Biochemist: The target is a DUF5615 family PIN-like protein from a Flavobacteriales bacterium. The site spans helices, strands and loops, with both hydrophobic and polar side chains.

Target sequence: MKFLVDVCLSREVAGAVAAAQGNCLHWLAIGPDNARDSEIMAWCTTNDHVLITADQDFGSILKYTGAKGPSVILLRTPDHAPATVVPLVLDVIERFAKELKDGCLIAVDERAARLRRLPIE

Starting nanobody: QVQLQESGGGLVQAGGSLRLSCAGSGRTSGIQVMAWFRQAPGKEREFVSSILRSSGTTVYRDSVKGRFTIARDNAANAVYLQMNSLKPEDTAVYYCAAWDPLEQTRYWGQGTQVTVSS

Co-folded model of the target and the binder:
């Protein structure tokens, strides 16, 4: 399973996911720093990558468009430091691998991970 | 280690064309992305285009879409940038870049100057 880390998260997050999962890119390796959210999502769909982001707009886009992908891991933590984010992301990937393959949105914070299957609604 | 060498830069009139080449050598098997960046005098280095080594999927900066085409030759470990309809604002040093996500390392070439006169 392949992952893409959005610009709002550090390349260190992408490196840690790559070390554990073997296939993770950071958006800044492949695209401009001012890319539109729709461009990032289209790339993820075309290249079969799960998107890892802290940008709440991706959840809203999935809801409004009724899209069946890409799967999104959405961080809802107060900070985006690798020490905060990496353990949460790796836990979600381990626990929800099947759902991430099938198409889902997982919103994760320090208290819980909440899963919604795509399309939303 | 990966070494990148650019070529094909030069002086061209506005509306003209250039083709940049970048040859990669060394331990290239871990490279997943090859890209072009550019830096104009007094400005930050900016993304121009990228190509995914596996699928050939491309990304372009909006200001170059329809004018620039990135292509790869995986057997030669090379990437190319065909630049058409060049404008004075395209004047910059163009850098080849390659990304190995497992080593968390981005490799850079030395750059090639492109100058577009009005």
């Amino acid at each position: 399973m392949k992952f893409l880390v959005d610009v709002c998260l550090s390349r260190e997050v992408a490196g840690a996911v790559a070390a554990a999962q073997g296939n993770c890119l950071h958006w800044l390796a492949i695209g401009p720093d001012n890319a539109r959210d729709s461009e990032i999502m289209a790339w993820c769909t075309t290249n079969d990558h799960v998107l890892i982001t802290a940008d709440q707009d991706f959840g809203s886009i999935l809801k409004y468009t009724g899209a069946k992908g890409p799967s999104v891991i959405l961080l809802r933590t107060p900070d985006h430091a690798p020490a905060t984010v990496v353990p949460l992301v790796l836990d979600v990937i381990e626990r929800f691998a099947k759902e991430l393959k099938d198409g889902c949105l997982i919103a994760v914070d320090e208290r819980a991970a909440r899963l919604r299957r795509l399309p939303i609604e | 280690q990966v070494q990148l060498q650019e070529s094909g830069g030069g002086l061209v009139q506005a509306g003209g064309s250039l083709r940049l080449s970048c040859a990669g050598s060394g331990r290239t098997s871990g490279i997943q992305v090859m890209a072009w960046f550019r830096q104009a005098p007094g400005k930050e280095r900016e993304f121009v285009s990228s190509i995914l080594r596996s699928s050939g999927t491309t990304v372009y900066r909006d200001s170059v879409k329809g004018r620039f085409t990135i292509a790869r030759d995986n057997a030669a470990n090379a990437v190319y940038l065909q630049m058409n309809s060049l404008k004075p604002e395209d004047t910059a040093v163009y850098y080849c870049a390659a990304w190995d996500p497992l080593e968390q390392t981005r490799y850079w070439g030395q750059g090639t100057q492109v100058t577009v006169s009005s």

Structural biologist: Every structure and outcome here comes from computation, not experiment. Mutations are in the nanobody, and numbering is sequential along each chain.

Biochemist: Round one is p.Leu52Phe + p.Trp99Tyr. Leu52 in CDR2 rests against target Trp43, and Trp99 in CDR3 against target Arg11 and Ala29. Is this an upgrade?

Structural biologist: No, it's a large predicted downgrade, so the start remains the baseline. No reliable binding arrangement emerges, and neither mutation can be singled out.

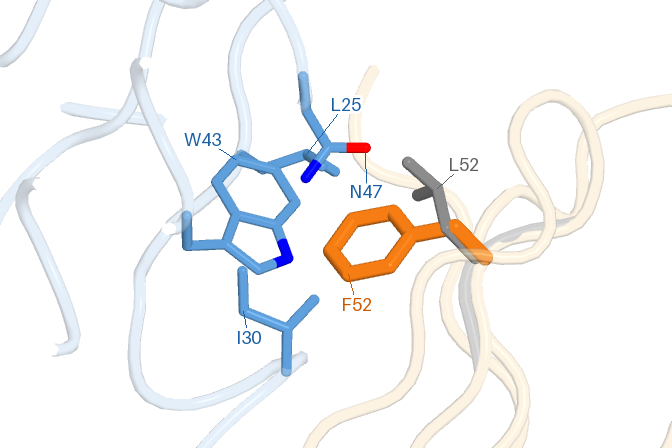
p.Leu52Phe overlaid on the baseline pose, with the old side chain gray, the new one orange, and target Leu25, Ile30, Trp43 and Asn47 blue. Here and below, any dashes link polar atoms that lie close in one sampled model; the description keeps to bonds found in a majority of the models.

Biochemist: Ser55 in CDR2 grazes target Asn47. Does p.Ser55Glu reduce binding?

Structural biologist: Yes, predicted binding falls. Glu55 forms a salt bridge with target Lys2, but nanobody Val33 loses its packing against target Leu25, which may outweigh the gain.

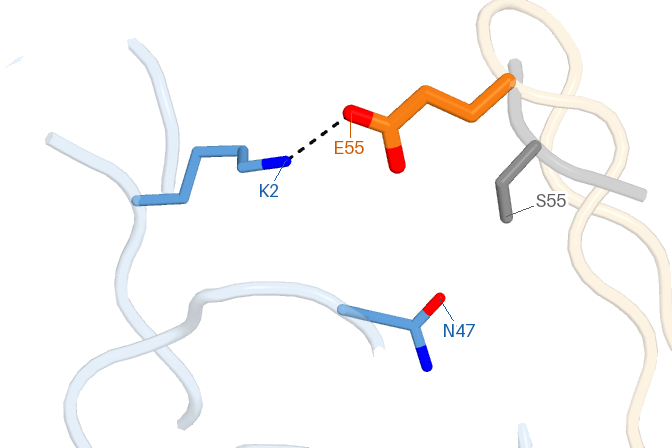
p.Ser55Glu with target Lys2 and Asn47.

Biochemist: At that same serine, estimate whether p.Ser55Trp improves, impairs or maintains binding.

Structural biologist: It likely impairs it severely. The predicted complex becomes uncertain, perhaps because an indole is too bulky for this polar edge.

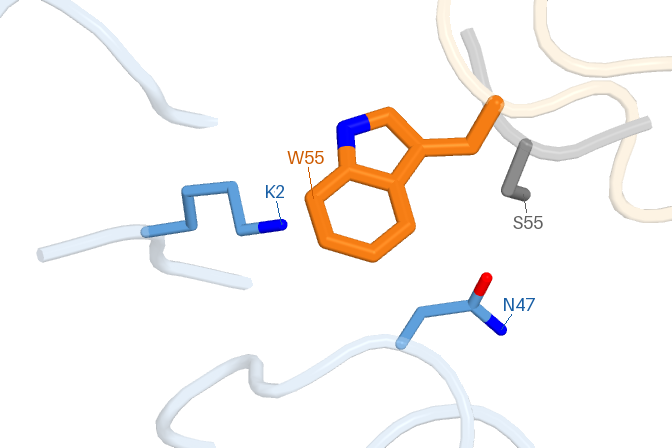
p.Ser55Trp with target Lys2 and Asn47.

Biochemist: Ser50 in CDR2 sits against target Ile30 and hydrogen-bonds to its backbone. Arg106 in CDR3 bonds to the target's Leu28 backbone, near the like-charged target Arg11. What does p.Ser50His + p.Arg106Tyr do to the complex?

Structural biologist: It weakens it greatly in the model, leaving no credible placement. Histidine may crowd target Ile30, though this pair cannot establish that.

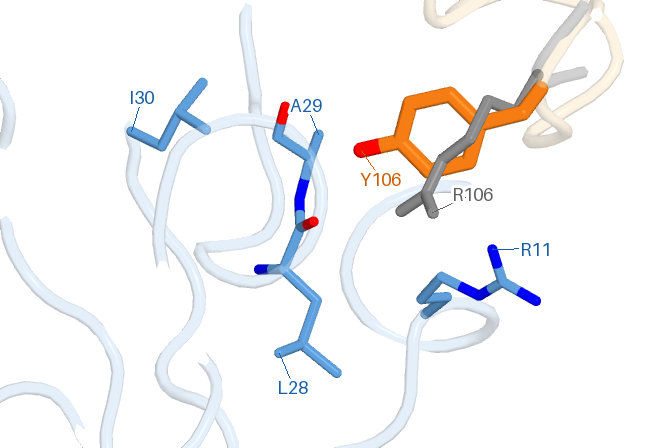
p.Arg106Tyr overlaid on the baseline pose, with target Arg11, Leu28 and Ala29.

Biochemist: Val33 in CDR1 contacts target Leu25 and Ile30, while Gln104 in CDR3 brushes target Arg11 and Glu12. Does p.Val33Leu + p.Gln104Asp do anything to binding at all?

Structural biologist: Yes, it sharply weakens predicted binding. Without a trustworthy structure, the cause stays open.

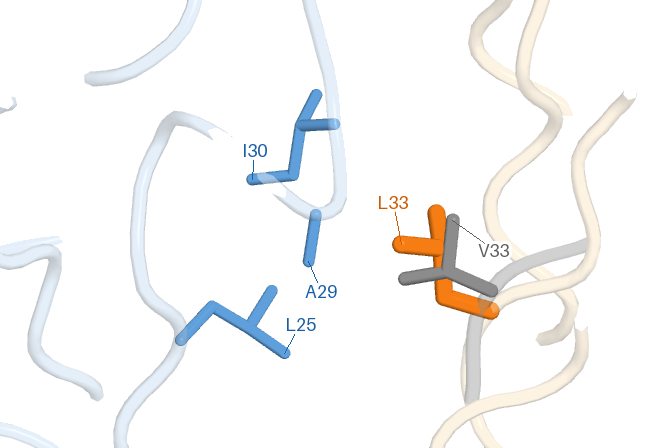
p.Val33Leu with target Leu25, Ala29 and Ile30.

Biochemist: In CDR2, Thr57 hydrogen-bonds to target Asn47, and Val59 skims target Ile30, Gly31, Pro32 and Trp43. Is p.Thr57Tyr + p.Val59Tyr an upgrade?

Structural biologist: No, it's a steep computed downgrade, with no settled arrangement. There may be too little room for both rings.

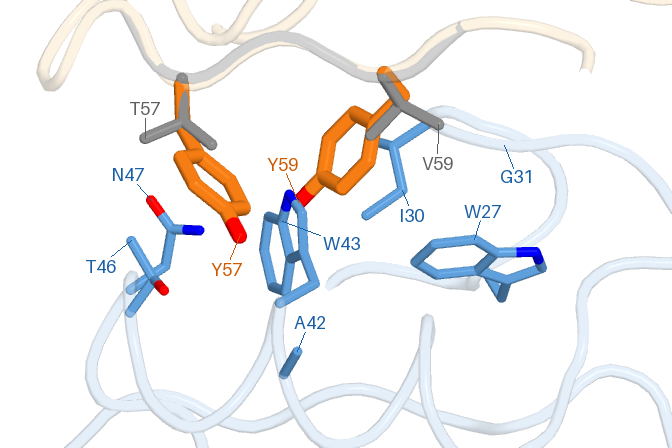
p.Thr57Tyr + p.Val59Tyr overlaid on the baseline pose, with target Ile30, Trp43 and Asn47.

Biochemist: Leu52 leans on target Trp43, while its CDR2 neighbor Ser54 has no consistent partner. Does p.Leu52Tyr + p.Ser54Asp reduce binding?

Structural biologist: No, it greatly increases predicted binding and becomes the baseline. Tyr52 reaches target Leu25, Trp43, Asn47 and His49, and Asp54 just meets target Lys2. Nanobody Val33, Thr57 and Leu102 lose some packing. Tyrosine's broader coverage probably helps, though the acid near lysine may contribute.

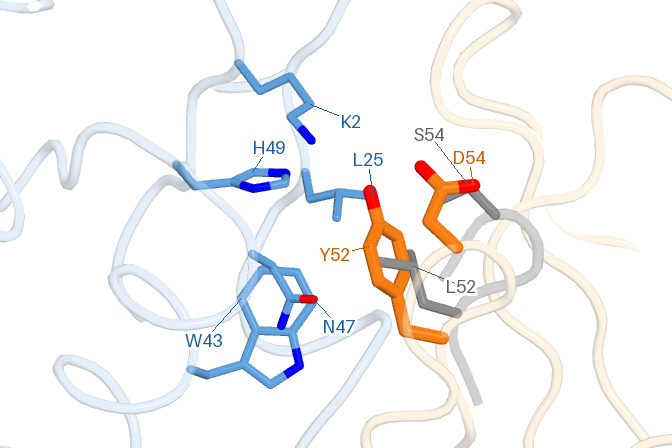
p.Leu52Tyr + p.Ser54Asp with target Lys2, Leu25, Trp43, Asn47 and His49.

Biochemist: Ser50 still holds target Ile30, and Thr57 now only brushes target Trp43, Thr46 and Asn47. What is your estimate for p.Ser50Glu + p.Thr57His?

Structural biologist: It is expected to impair binding badly, and no dependable complex forms. Burying a charge against target Ile30 could be costly.

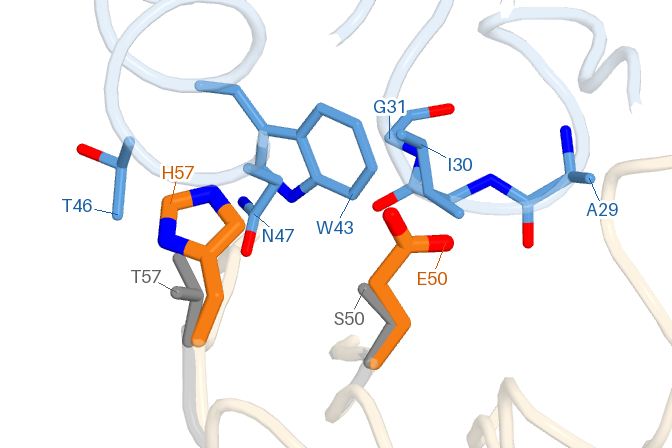
p.Ser50Glu + p.Thr57His overlaid on the baseline pose, with target Ile30, Trp43 and Asn47.

Biochemist: Tyr52 covers the target's Trp43 patch, and Arg106 still bonds to target Leu28. What does p.Tyr52Met + p.Arg106Ala do to the complex?

Structural biologist: It is predicted to weaken it greatly. The placement is unresolved, and losing either the ring or the hydrogen bond could be responsible.

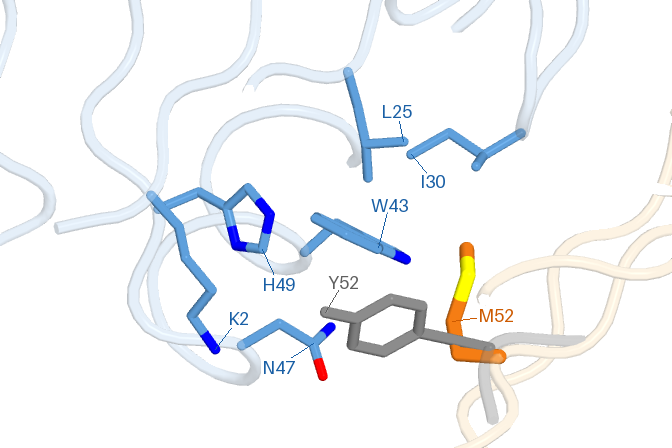
p.Tyr52Met overlaid on the baseline pose, with target Leu25, Trp43 and His49.

Biochemist: With Ser50 on target Ile30 and Tyr52 on the Trp43 patch, does p.Ser50Arg + p.Tyr52Trp do anything to binding?

Structural biologist: Yes, modelled binding is far weaker, with no convincing fit. Both replacements are larger, so either might crowd the interface.

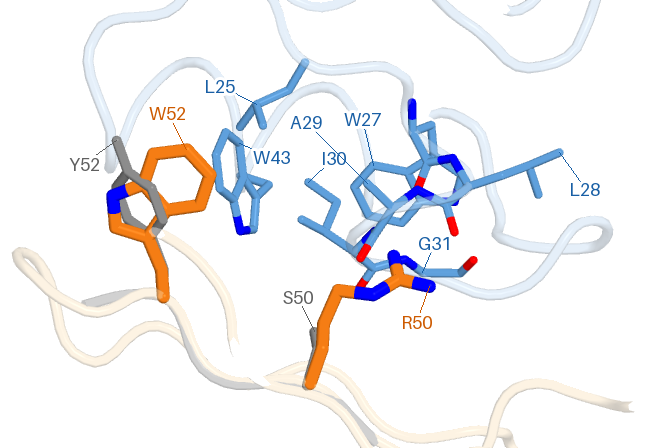
p.Ser50Arg + p.Tyr52Trp overlaid on the baseline pose, with target Leu25, Ile30 and Trp43.

Biochemist: Pro101 in CDR3 lies against target Leu25. Is p.Pro101Ala an upgrade?

Structural biologist: Yes, it's a predicted upgrade and joins the baseline. Ala101 only grazes target Ala18, Cys24 and Leu25, but nanobody Gln32 gains packing against target Leu25, and Trp99 against target Arg11. Nanobody Arg106 also escapes that arginine's like charge. Removing proline may let the loop settle better.

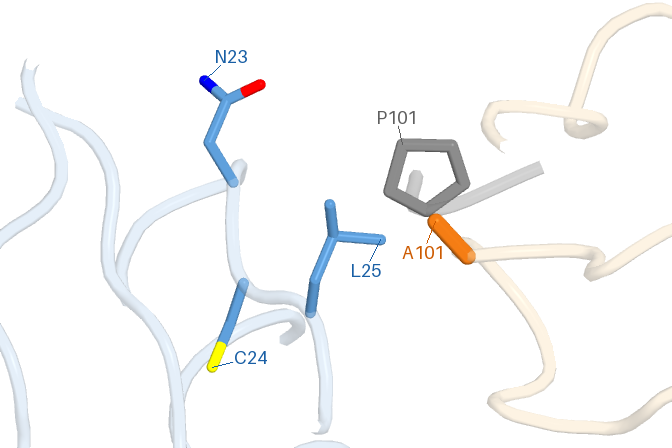
p.Pro101Ala with target Asn23, Cys24 and Leu25.

Biochemist: Tyr52 contacts target Leu25, Trp43, Asn47 and His49. Does p.Tyr52Phe reduce binding?

Structural biologist: Yes, computed binding drops steeply, and the nanobody cannot be placed reliably. Only the hydroxyl is removed, suggesting that this partly polar patch needs more than a bare ring.

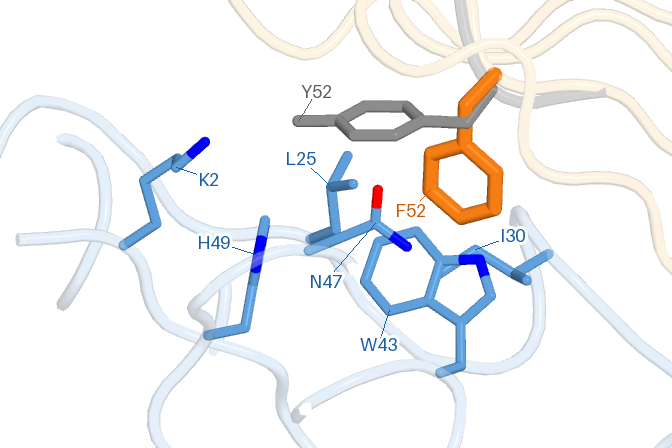
p.Tyr52Phe overlaid on the baseline pose, with target Trp43, Asn47 and His49.

Biochemist: Ser50 bonds to target Ile30, and Trp99 rests on target Arg11 and Ala29. Estimate the effect of p.Ser50Thr + p.Trp99Tyr.

Structural biologist: The prediction is severe impairment. Thr50 keeps serine's contacts and Tyr99 meets target Leu25 and Ala29, but nanobody Val33 and Phe47 both lose target Ile30. Either the added methyl or the smaller ring could disturb that packing.

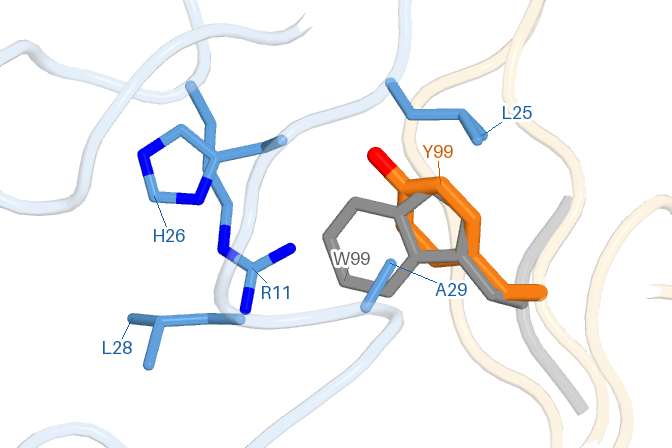
p.Trp99Tyr with target Arg11, Leu25 and Ala29.

Biochemist: What does p.Ser50Thr alone do, at that same contact with target Ile30?

Structural biologist: It greatly weakens the modelled complex. The nanobody sits differently, with Thr50 just reaching target Ala16. Even one extra methyl seems too much for the original fit.

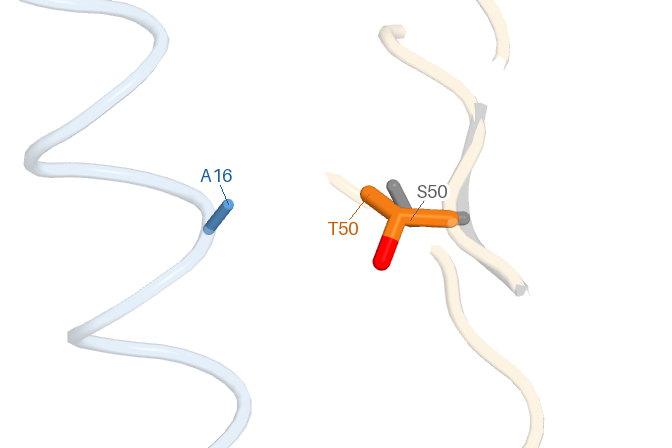
p.Ser50Thr with target Ala16, the baseline nanobody overlaid on the variant's pose.

Biochemist: In CDR3, Thr105 skims target Arg11, and Arg106 bonds to the target's Leu28 backbone. Does p.Thr105Ser + p.Arg106Tyr do anything to binding?

Structural biologist: Yes, it strengthens predicted binding, and both mutations enter the baseline. Ser105 still skims target Arg11, while Tyr106 bonds to the target's Leu28 and Ala29 backbones and lies against Ala29. Nanobody Gln32 gains a hydrogen bond to target Asn23, Val59 gains packing, Val33 and Tyr52 lose some, and Trp99 trades target Arg11 for Leu28. Tyr106's added contacts plausibly help, but its effect is not isolated.

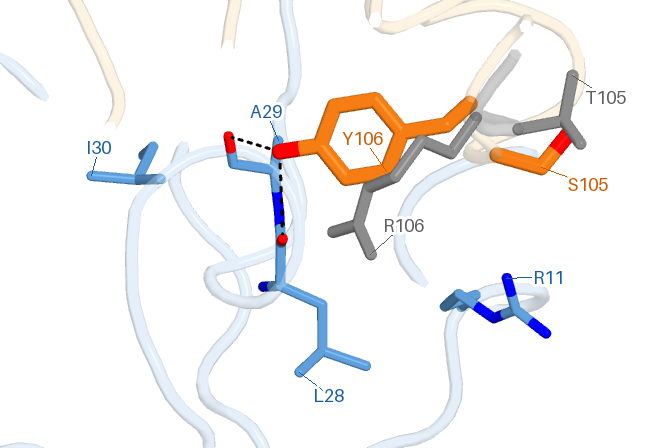
p.Thr105Ser + p.Arg106Tyr with target Arg11, Leu28 and Ala29.

Biochemist: Ser55 now hydrogen-bonds to target Asn47. Gln104 nestles against target Arg11, Ala14 and Gly15, with backbone-mediated hydrogen bonds to target Arg11, Cys24 and His26. Is p.Ser55His + p.Gln104Glu an upgrade?

Structural biologist: No, it's a large predicted downgrade. Those bonds disappear, leaving His55 against target Asn47 and Glu104 against target Gly15. Glutamate lacks glutamine's amide donor, a likely cause, although the lost serine bond may matter too.

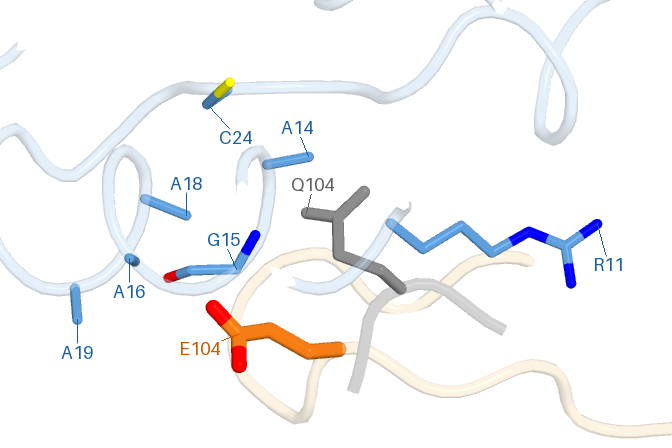
p.Gln104Glu with target Arg11, Ala14, Gly15 and Cys24.

Biochemist: Tyr52 now lies on target Trp43, Asn47 and His49. Does p.Tyr52Asn reduce binding?

Structural biologist: Yes, modelled binding falls sharply. Asn52 scarcely reaches target Trp43 and Asn47, and nanobody Gln32 and Val33 lose contacts. Polarity without tyrosine's reach appears insufficient.

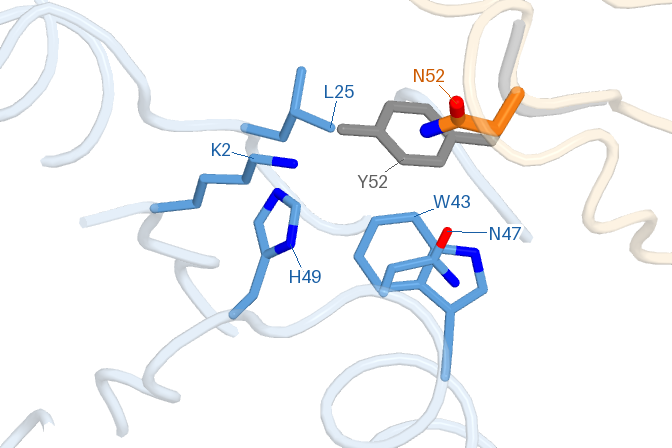
p.Tyr52Asn with target Trp43, Asn47 and His49.

Biochemist: Beside that tyrosine's patch, Thr57 hydrogen-bonds to target Asn47. What is your estimate for p.Tyr52Glu + p.Thr57Pro?

Structural biologist: Binding is expected to suffer greatly. Glu52 only brushes target Leu25, and Pro57 touches target Asn47 without bonding. Nanobody Ser55 loses its bond there too. Both the missing ring and the missing bonds may contribute.

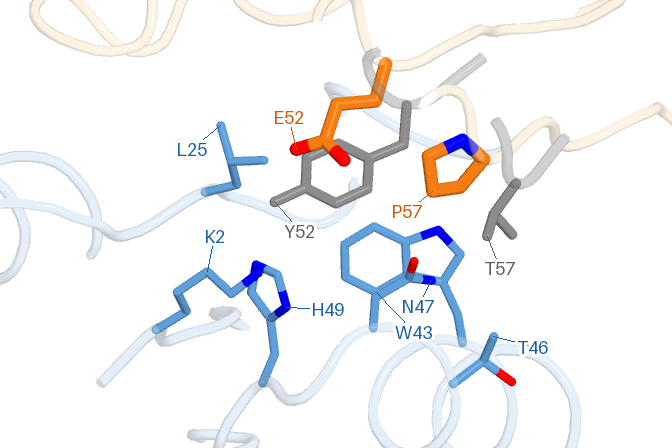
p.Tyr52Glu + p.Thr57Pro with target Leu25, Trp43 and Asn47.

Biochemist: Ser55 bonds to target Asn47, and Ser105 grazes target Arg11. What does p.Ser55Gln + p.Ser105Asp do to the strength of the complex?

Structural biologist: Nothing notable in the prediction, so the baseline stays. Asp105 forms a salt bridge with target Arg11, but Gln55 merely rests on target Asn47, and nanobody Gln32 loses its bond to target Asn23. Gains and losses may cancel.

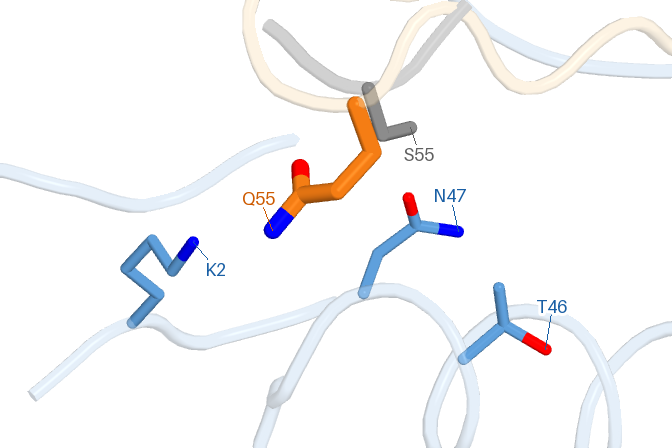
p.Ser55Gln with target Lys2, Thr46 and Asn47.

Biochemist: Which design is best overall?

Structural biologist: The one carrying p.Leu52Tyr + p.Ser54Asp + p.Pro101Ala + p.Thr105Ser + p.Arg106Tyr. Its predicted binding is far better than the start's, and its interface is confidently modelled.

Final nanobody: QVQLQESGGGLVQAGGSLRLSCAGSGRTSGIQVMAWFRQAPGKEREFVSSIYRDSGTTVYRDSVKGRFTIARDNAANAVYLQMNSLKPEDTAVYYCAAWDALEQSYYWGQGTQVTVSS

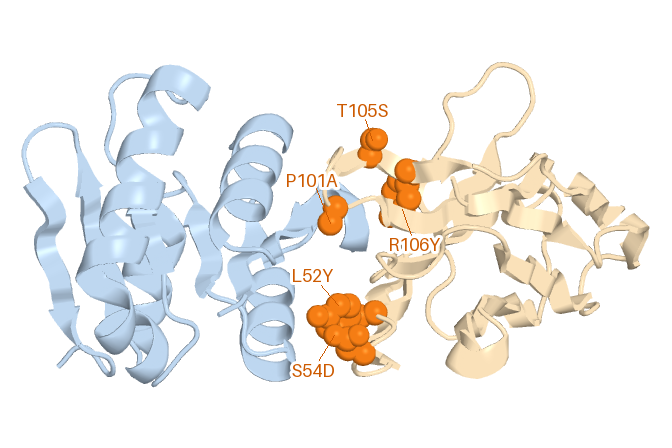
The whole final complex, with the target pale blue, the nanobody pale orange, and side chains that differ from the start as orange spheres.

Biochemist: So what does this target want from a binder?

Structural biologist: In CDR2, the predictions favor tyrosine at 52, with both ring and hydroxyl, against target Trp43, Asn47 and His49. They favor a small serine at 50 on target Ile30, flanked by the nanobody's hydrophobic Phe47 and Val59, and small hydroxyl side chains at 55 and 57 bonding to target Asn47.

In CDR3, they favor Trp99 and Tyr106 around target Leu28 and Ala29, alanine over proline at 101, and a neutral amide at 104 for the target's backbone. CDR1 adds Gln32 on target Asn23 and Val33 on target Leu25 and Ala29.

They argue against enlarging Ser50, replacing Tyr52 or putting a bulky ring at 55. Acids at 104 and tyrosine at 99 also fare poorly, though only paired mutations support that. A new salt bridge brings no predicted gain here when other contacts are lost with it.